Minibinder variants against a CENP-V/GFA domain-containing protein

The target is a CENP-V/GFA domain-containing protein from Gammaproteobacteria.

Target sequence: MSDSEIPSNPSTSNTDINAQGQCPCGETQFKIVGKPIIRAICHCTICQEFNQGPYGDIVIFRNKDIQLPKDNTVAFKAYAFPPVVQRGKCTACNQPAIEFIPGLTIVPSHTLKDSDVLPEVSFHSFYHRRVEDAQDPLPKYSGYLTSQVCFMGKLMAALLRA

Starting binder: MSKELYELMYEVMKVFLEAILARIAGYKLDDEDGGKISDEELKEIYKIADILADDIMEIIEEYNQ

In silico complex, binder last:
Amino acid sequence: MSDSEIPSNPSTSNTDINAQGQCPCGETQFKIVGKPIIRAICHCTICQEFNQGPYGDIVIFRNKDIQLPKDNTVAFKAYAFPPVVQRGKCTACNQPAIEFIPGLTIVPSHTLKDSDVLPEVSFHSFYHRRVEDAQDPLPKYSGYLTSQVCFMGKLMAALLRA
Amino acid sequence: MSKELYELMYEVMKVFLEAILARIAGYKLDDEDGGKISDEELKEIYKIADILADDIMEIIEEYNQ
């Protein structure tokens, strides 16, 4: 009896991703042409300020996997020092839309809610700053150093697996 | 690893190391998200982060070969 098929290929194809993200009002739109790297919930006070809410629920992509929105639909500001993260809000509705750090693009999960590319949340960072307890069983990193080191580790591991 | 992946991981690592080192060098104890540091201290932090990132990426590259 023939026992084994040729093993499932480790993916001979790029995932054919062609999805769209958008701000709540629809004025800021961007295209998604590659897999997200990772999704996380950040409870830090900068994310609370930027999102005008209890946390940031973010999805991280390689720059090449996002086609940027039209010029002038997003206003960017650095919210922290050193100012390496540029955080953008839609100029029409003033809602979080897209953020940049070197090499990576970060989008709020709400911009992806009608797309098939929204991954599951992987972990929480800066959990000691949470406004309210989370009820999921995901890892929850508290403290500045633990949060930054664990976030970096998770992101680096995800990049190596992609 | 590909050059593109190496450069991306290098940049990502620098972002995190710079933030951590800035916190160690200048953050006030009662401000857990950080404080202000001088421009001179920040330049030194960038230099140290570059050195650490180079060394760590070299180790990661060896481990993944």

Every structure and binding outcome here comes from computation, and none has been measured.

1. The starting binder is the first running best. D30E lengthens a loop aspartate that has no lasting contact with the target. If the binder takes on this change, its engagement with the target will likely be impaired. The variant cannot be placed reliably on the target, and the contacts do not explain why. D30 stays.

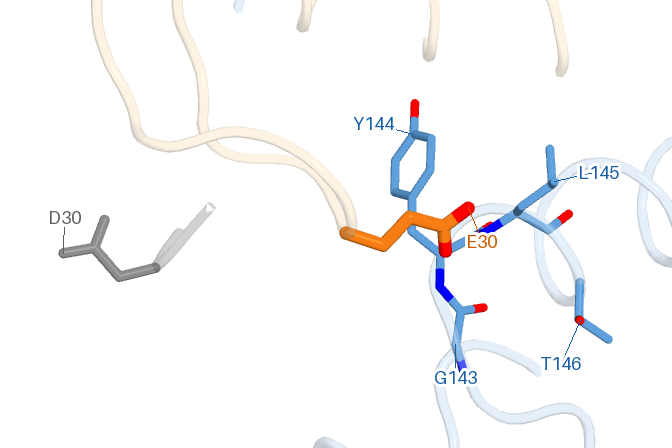
D30E laid onto the earlier pose, with the old side chain gray, the new one orange, and target G143, Y144, L145 and T146 blue. In every panel, a dashed line is a polar contact in that particular model; the discussion ignores those that don't recur across predictions.

2. D33R reverses the charge of another binder loop residue without a regular target partner. It seems that D33R, placed in the running best, is inconsequential for predicted binding. R33 also finds no partner, which may explain the indifference, although binder I60 now meets target L160. The change is not kept.

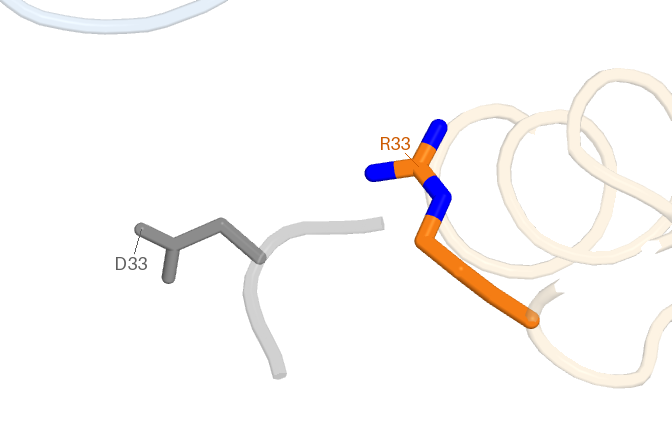
D33R, with the old binder laid onto the new pose and no target residue near enough to draw.

3. V12R replaces a valine in the binder's first helix that rests against target L104, L155 and M156. With this change, predicted affinity falls sharply. No dependable bound arrangement emerges, probably because a long, charged side chain is costly to bury among these nonpolar residues. V12 stays.

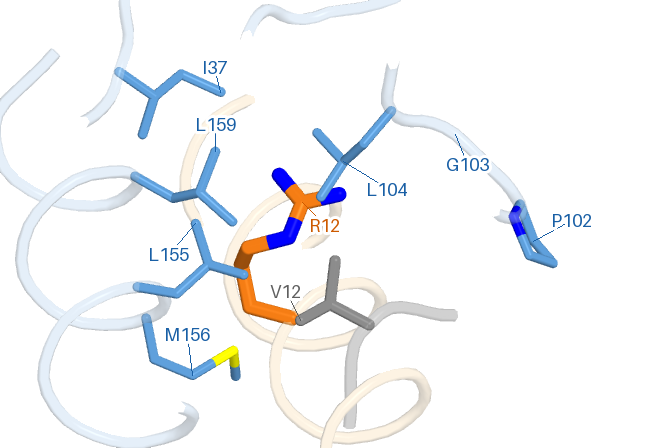
V12R laid onto the earlier pose, near target L104, L155, M156 and L159.

4. V12L+V15A+E41T alters binder V12, which touches target L104, L155 and M156, binder V15, which touches target P102, and binder E41, a second-helix residue with no stable contact. If the binder takes on all three, its engagement will likely be preserved. L12 adds target I101 to the old contacts and A15 meets target V84 and P102, while binder L5 leaves target L159. Gains and losses may cancel, and nothing is carried forward.

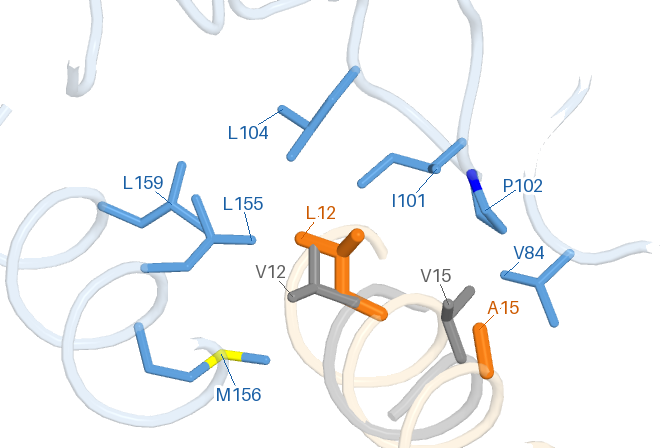
V12L and V15A beside target V84, I101, P102, L104, L155 and M156.

5. F16T removes a first-helix ring that lies against target Q148, F151, M152 and L155. The change appears strongly unfavorable to predicted binding. The variant has no trustworthy pose. Threonine is probably too small and polar to cover this largely hydrophobic patch, so F16 stays.

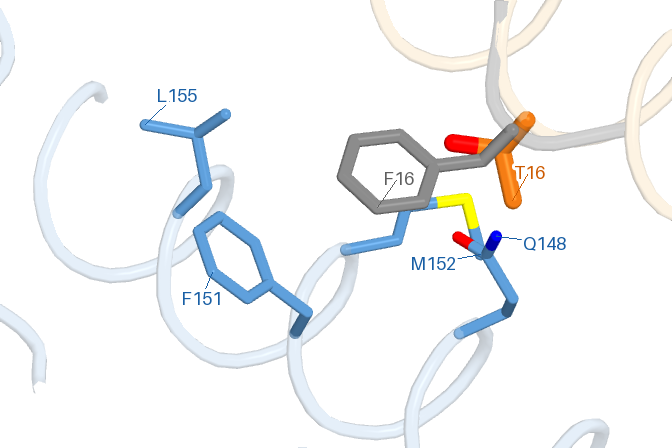
F16T facing target Q148, F151, M152 and L155.

6. Y46V shortens a second-helix tyrosine of the binder that only grazes target P82. Through this change, modelled affinity falls. V46 makes no persistent target contact. So marginal a contact hardly explains the result, and poorer support within the binder is another possibility, since valine is not a strong helix former. Y46 stays.

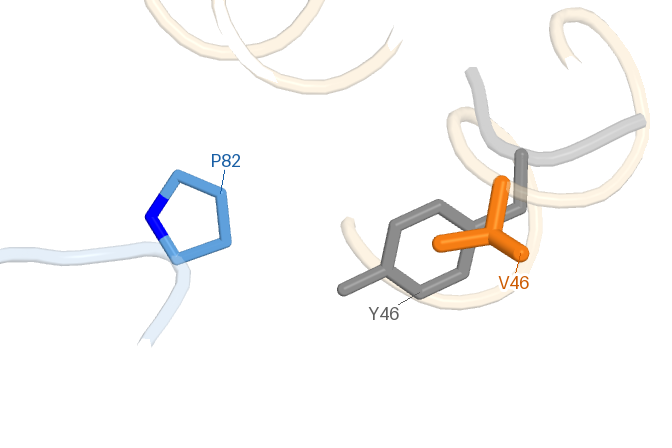
Y46V near target P82.

7. L5Y puts an aromatic ring early in the first helix, where leucine touches target L159. If the binder takes on L5Y, its engagement will likely be severely impaired. Its position on the target becomes uncertain, perhaps because the larger, rigid, hydroxyl-bearing ring fits this aliphatic contact poorly. L5 stays.

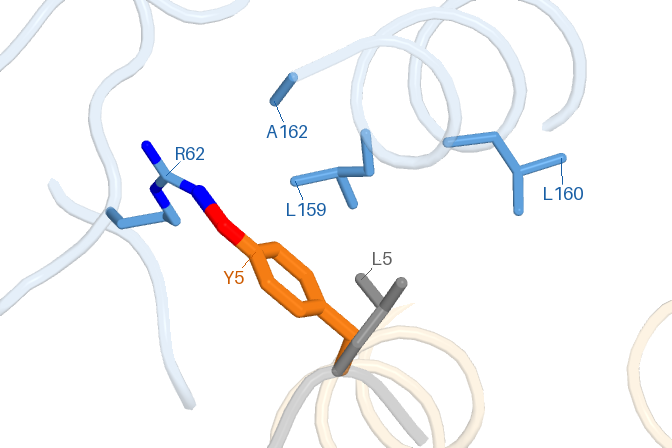
L5Y beside target R62, L159, L160 and A162.

8. F16D puts an acid in place of the binder ring that contacts target Q148, F151, M152 and L155. It seems that F16D is unfavorable to predicted binding. The binder shifts, and D16 reaches only target M152. As with threonine, lost hydrophobic coverage is the likely cost, though the contacts do not explain why this penalty is milder. The change is dropped.

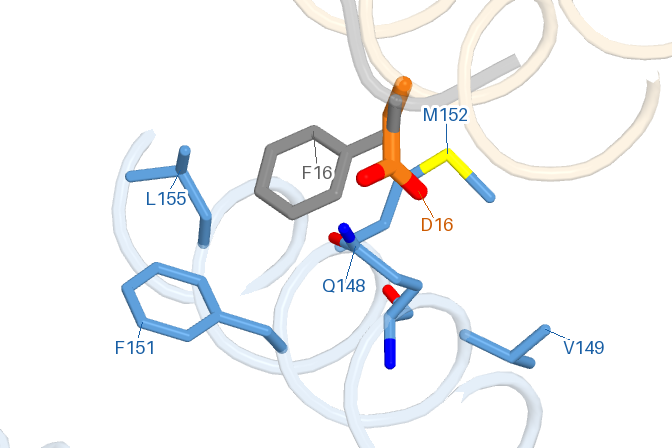
F16D facing target Q148, V149, F151, M152 and L155.

9. Y27W enlarges a binder loop residue that brushes target F81. With the binder so modified, computed affinity holds steady. W27 has no consistent target contact, suggesting that neither ring contributes much to the interface. Y27 stays.

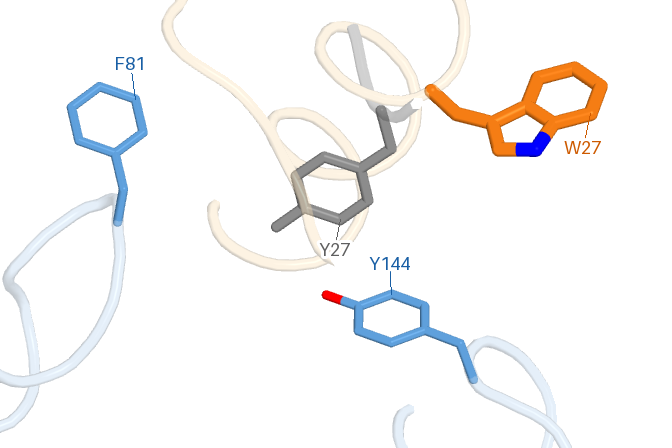
Y27W near target F81 and Y144.

10. L8K+A19S+E32F changes three binder residues. L8 nestles against target R62, G103, L104 and L159, A19 hydrogen-bonds through its backbone to target Y144, and loop residue E32 has no regular partner. If the binder takes on this set, its engagement will likely be greatly impaired. No reliable complex results. Lysine in a mostly nonpolar site beside target R62 is a plausible cause, but the changes are not tested separately. None is kept.

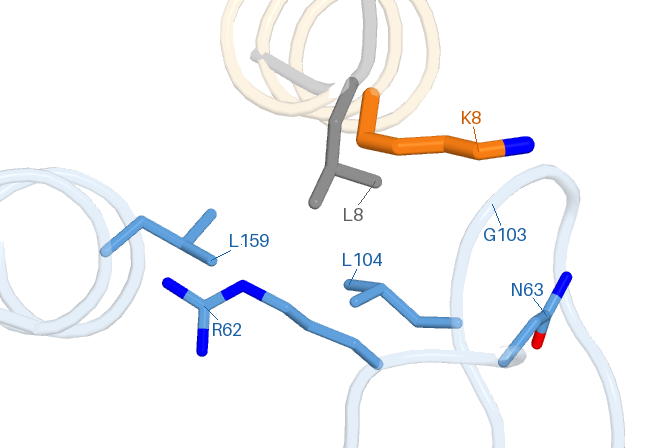
L8K among target R62, N63, G103, L104 and L159.

11. F16G removes the entire binder side chain that covers target Q148, F151, M152 and L155. In the running best, this seems highly unfavorable to predicted binding. The variant cannot be positioned with confidence. The result fits a need for nonpolar bulk here, and glycine may also loosen the helix. F16 stays.

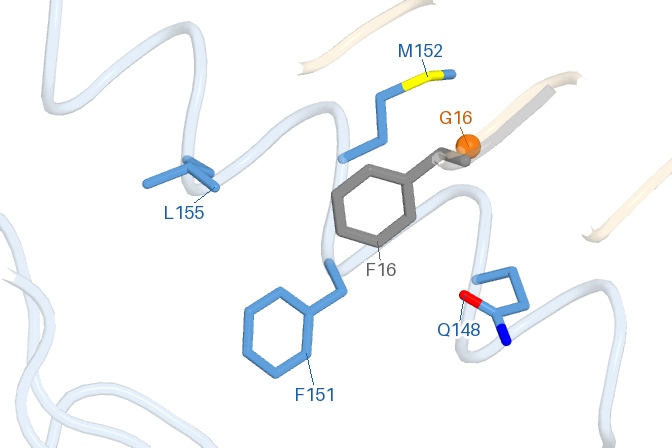
F16G opposite target Q148, F151, M152 and L155.

12. L5A+E11K+E32Q alters binder L5, which contacts target L159, binder E11, which skims target P102, and the unengaged loop residue E32. Through these changes, expected affinity falls steeply. No credible pose remains to inspect. Shortening L5 or reversing the charge at position 11 could be responsible, but the effects cannot be separated. The set is discarded.

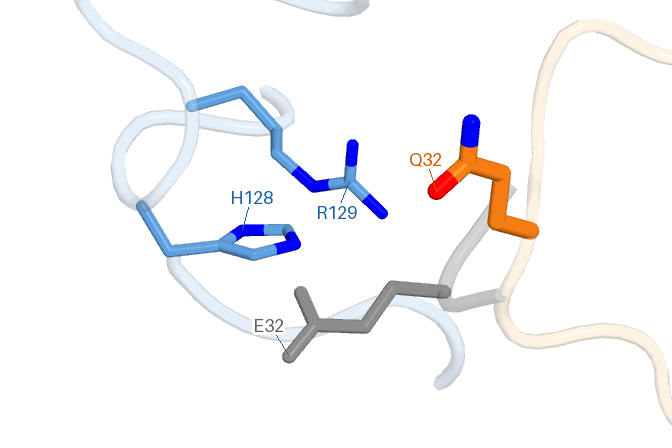
E32Q laid onto the earlier pose, near target H128 and R129.

13. M13L+A19Q+D33R spans the binder's first helix and loop. M13 touches target M156, the A19 backbone hydrogen-bonds to target Y144, and D33 has no lasting partner. If the binder takes on these changes, its engagement will likely be enhanced. L13 contacts both target M152 and M156, and Q19 keeps the backbone bond. R33 lies against target I46, forms a salt bridge with target E49 and makes a backbone-to-backbone hydrogen bond with target F81. Binder R23 gains hydrogen bonds to target Y144 and the F81 backbone, and binder E4 meets target K64. Anchoring the loop plausibly helps, yet D33R alone is neutral in variant 2, so any benefit from it seems to depend on its companions. All three enter the new running best.

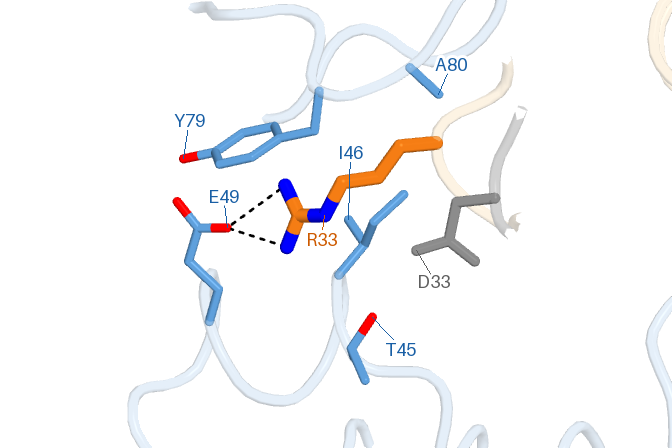
D33R near target T45, I46, E49, Y79 and A80, with the old binder laid onto the new pose.

14. G35L adds a side chain to a binder loop position that only just reaches target F81. It seems that G35L, placed in the running best, is favorable to predicted binding. L35 settles against target F81 and P82, and covering these nonpolar rings is the likely benefit. Binder L17 gains target M152, binder I20 trades target L145 for V149, and binder A22 leaves target P82. Binder Q19 now bonds to target Y144 through its side chain instead of its backbone. This variant becomes the running best.

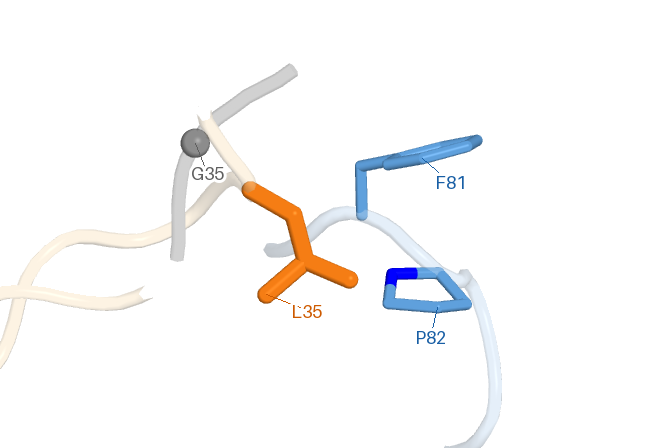
G35L beside target F81 and P82.

15. F16M+K36P+I37V replaces the binder ring lying on target Q148, F151, M152 and L155, along with two loop residues that lack stable contacts. With these changes, predicted affinity falls. M16 retains only target F151 and M152, while P36 and V37 both reach target F81. Among other shifts, binder L8 loses target L159, binder I20 loses target V149, and binder Q19 returns to its backbone bond. Thinner helix packing or a loop constrained by proline may outweigh the new contacts. The set is not kept.

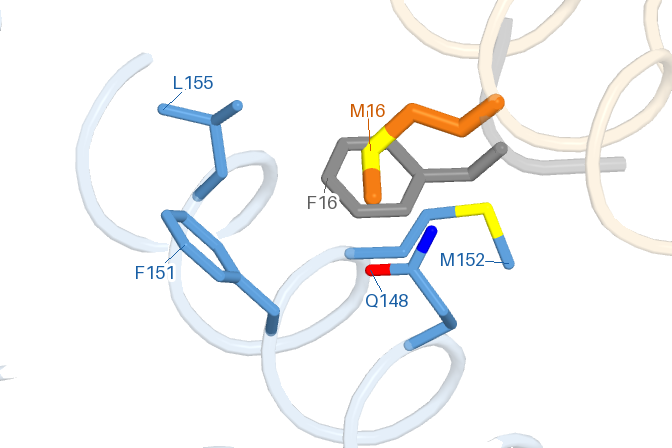
F16M facing target Q148, F151, M152 and L155.

16. V15A+F16M+E62K alters binder V15, now touching target V84 and P102, the same F16 ring, and E62, an unengaged second-helix residue. If the binder takes on this combination, its engagement will likely be preserved. A15 keeps only target P102, and M16 only target F151 and M152. Binder I20 loses target V149 and M152, but binder Q19 gains target V84 and a hydrogen bond to the target P82 backbone, which may compensate. Methionine thus seems tolerable at position 16 in some settings. The running best is unchanged.

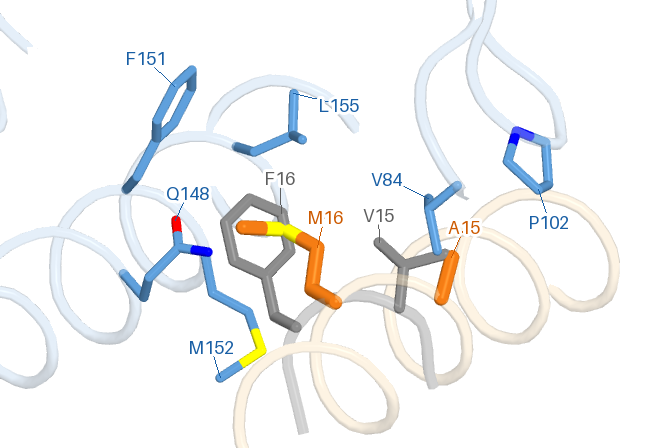
F16M and V15A near target V84, P102, Q148, F151, M152 and L155.

17. D30E returns, now in a binder whose D30 lightly touches target R129. Here it seems strongly unfavorable to predicted binding. E30 makes a backbone hydrogen bond to target R129, but binder Q19 and K28 lose their respective hydrogen bond and contact with target Y144, and binder I20 leaves target M152. Together with variant 1, this suggests that the shorter acid supports a useful loop shape. D30 stays.

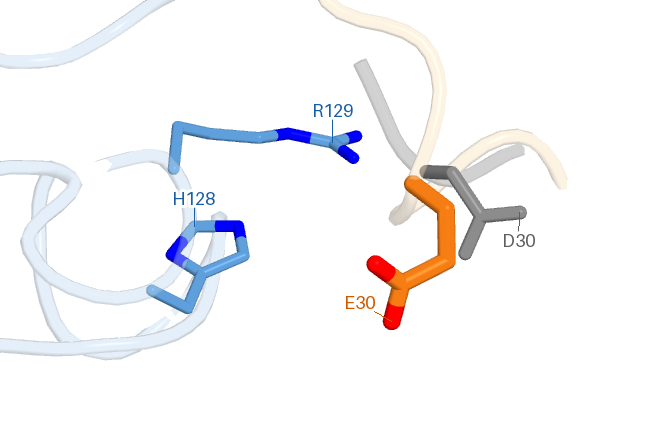
D30E beside target H128 and R129.

18. V12L+L17F+L42M exchanges three nonpolar binder residues. V12 contacts target L104, L155 and M156, L17 contacts target M152, and L42 contacts target F81. Through these changes, modelled affinity holds steady. L12 meets target I101, L104, M152 and M156, F17 has no regular partner, and M42 keeps target F81. Binder F16 trades target F151 and L155 for V149, and binder M9 loses target L159. Packing appears redistributed without net gain, and the set is not kept.

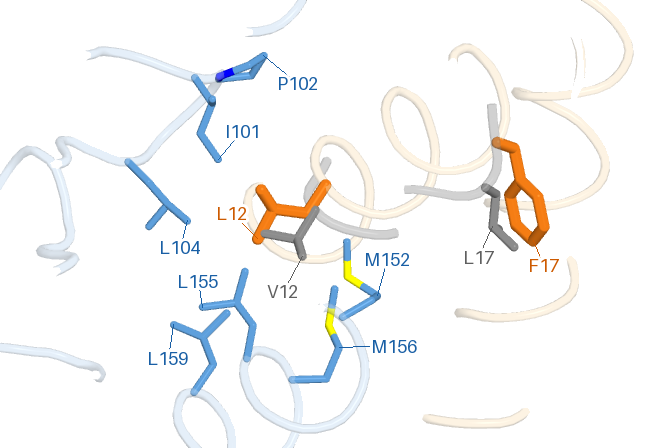
V12L and L17F near target I101, L104, M152, L155 and M156.

19. V12L alone enlarges the binder valine seated against target L104, L155 and M156. If the binder takes on this change, its engagement will likely be severely impaired. L12 touches only target I101 and L104. Binder L13 loses target M156, binder L17 loses target M152, and binder Q19 loses its hydrogen bond to target Y144 while gaining target V84. The extra bulk may lever the helix away, an effect that the accompanying changes in variants 4 and 18 perhaps relieve. V12 stays.

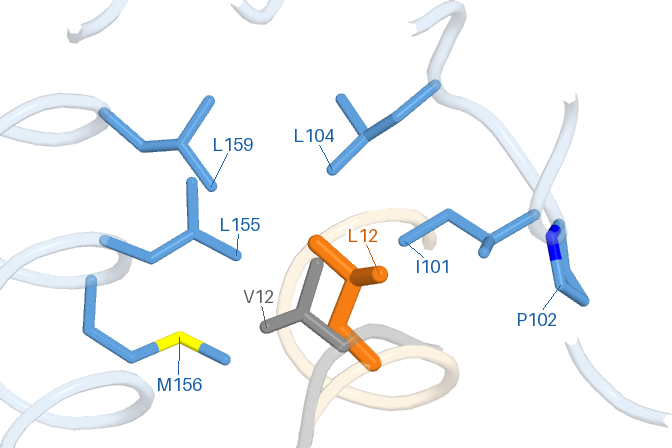
V12L among target I101, P102, L104, L155, M156 and L159.

The best design overall is variant 14, which carries M13L+A19Q+D33R+G35L. It is predicted to bind far better than the starting binder, and its interface is modelled with confidence.

Final binder: MSKELYELMYEVLKVFLEQILARIAGYKLDDERGLKISDEELKEIYKIADILADDIMEIIEEYNQ

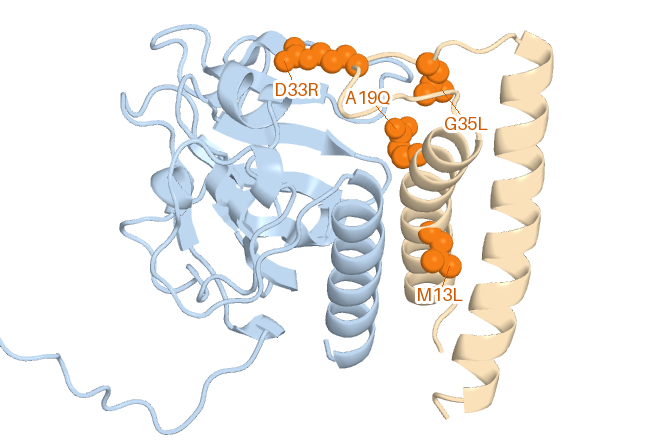
The final complex, with the target pale blue, the binder pale orange and the side chains that differ from the start as orange spheres.

The predictions favor a nonpolar face on the binder's first helix, with L5, L8, M9, V12, L13, F16, L17 and I20 covering target L104 and the helical surface from Q148 to L160. Position 16 needs hydrophobic bulk: phenylalanine serves, methionine passes in one combination, and threonine, aspartate and glycine all cost predicted affinity. Position 12 is safest as valine, since tolerance of leucine depends on other changes. Leucine is best retained at positions 5 and 8, and charge is best kept off this face.

The predictions also favor a binder loop that engages the target. L35 supplies a nonpolar side chain for target F81 and P82, the only change shown to help by itself. R33, introduced with L13 and Q19, pairs with target E49, while binder D31 pairs with target R129 and binder Q19 hydrogen-bonds to target Y144. Binder D30 and Y46 are best left in place, because the replacements tried lower predicted affinity even though both residues have little contact with the target.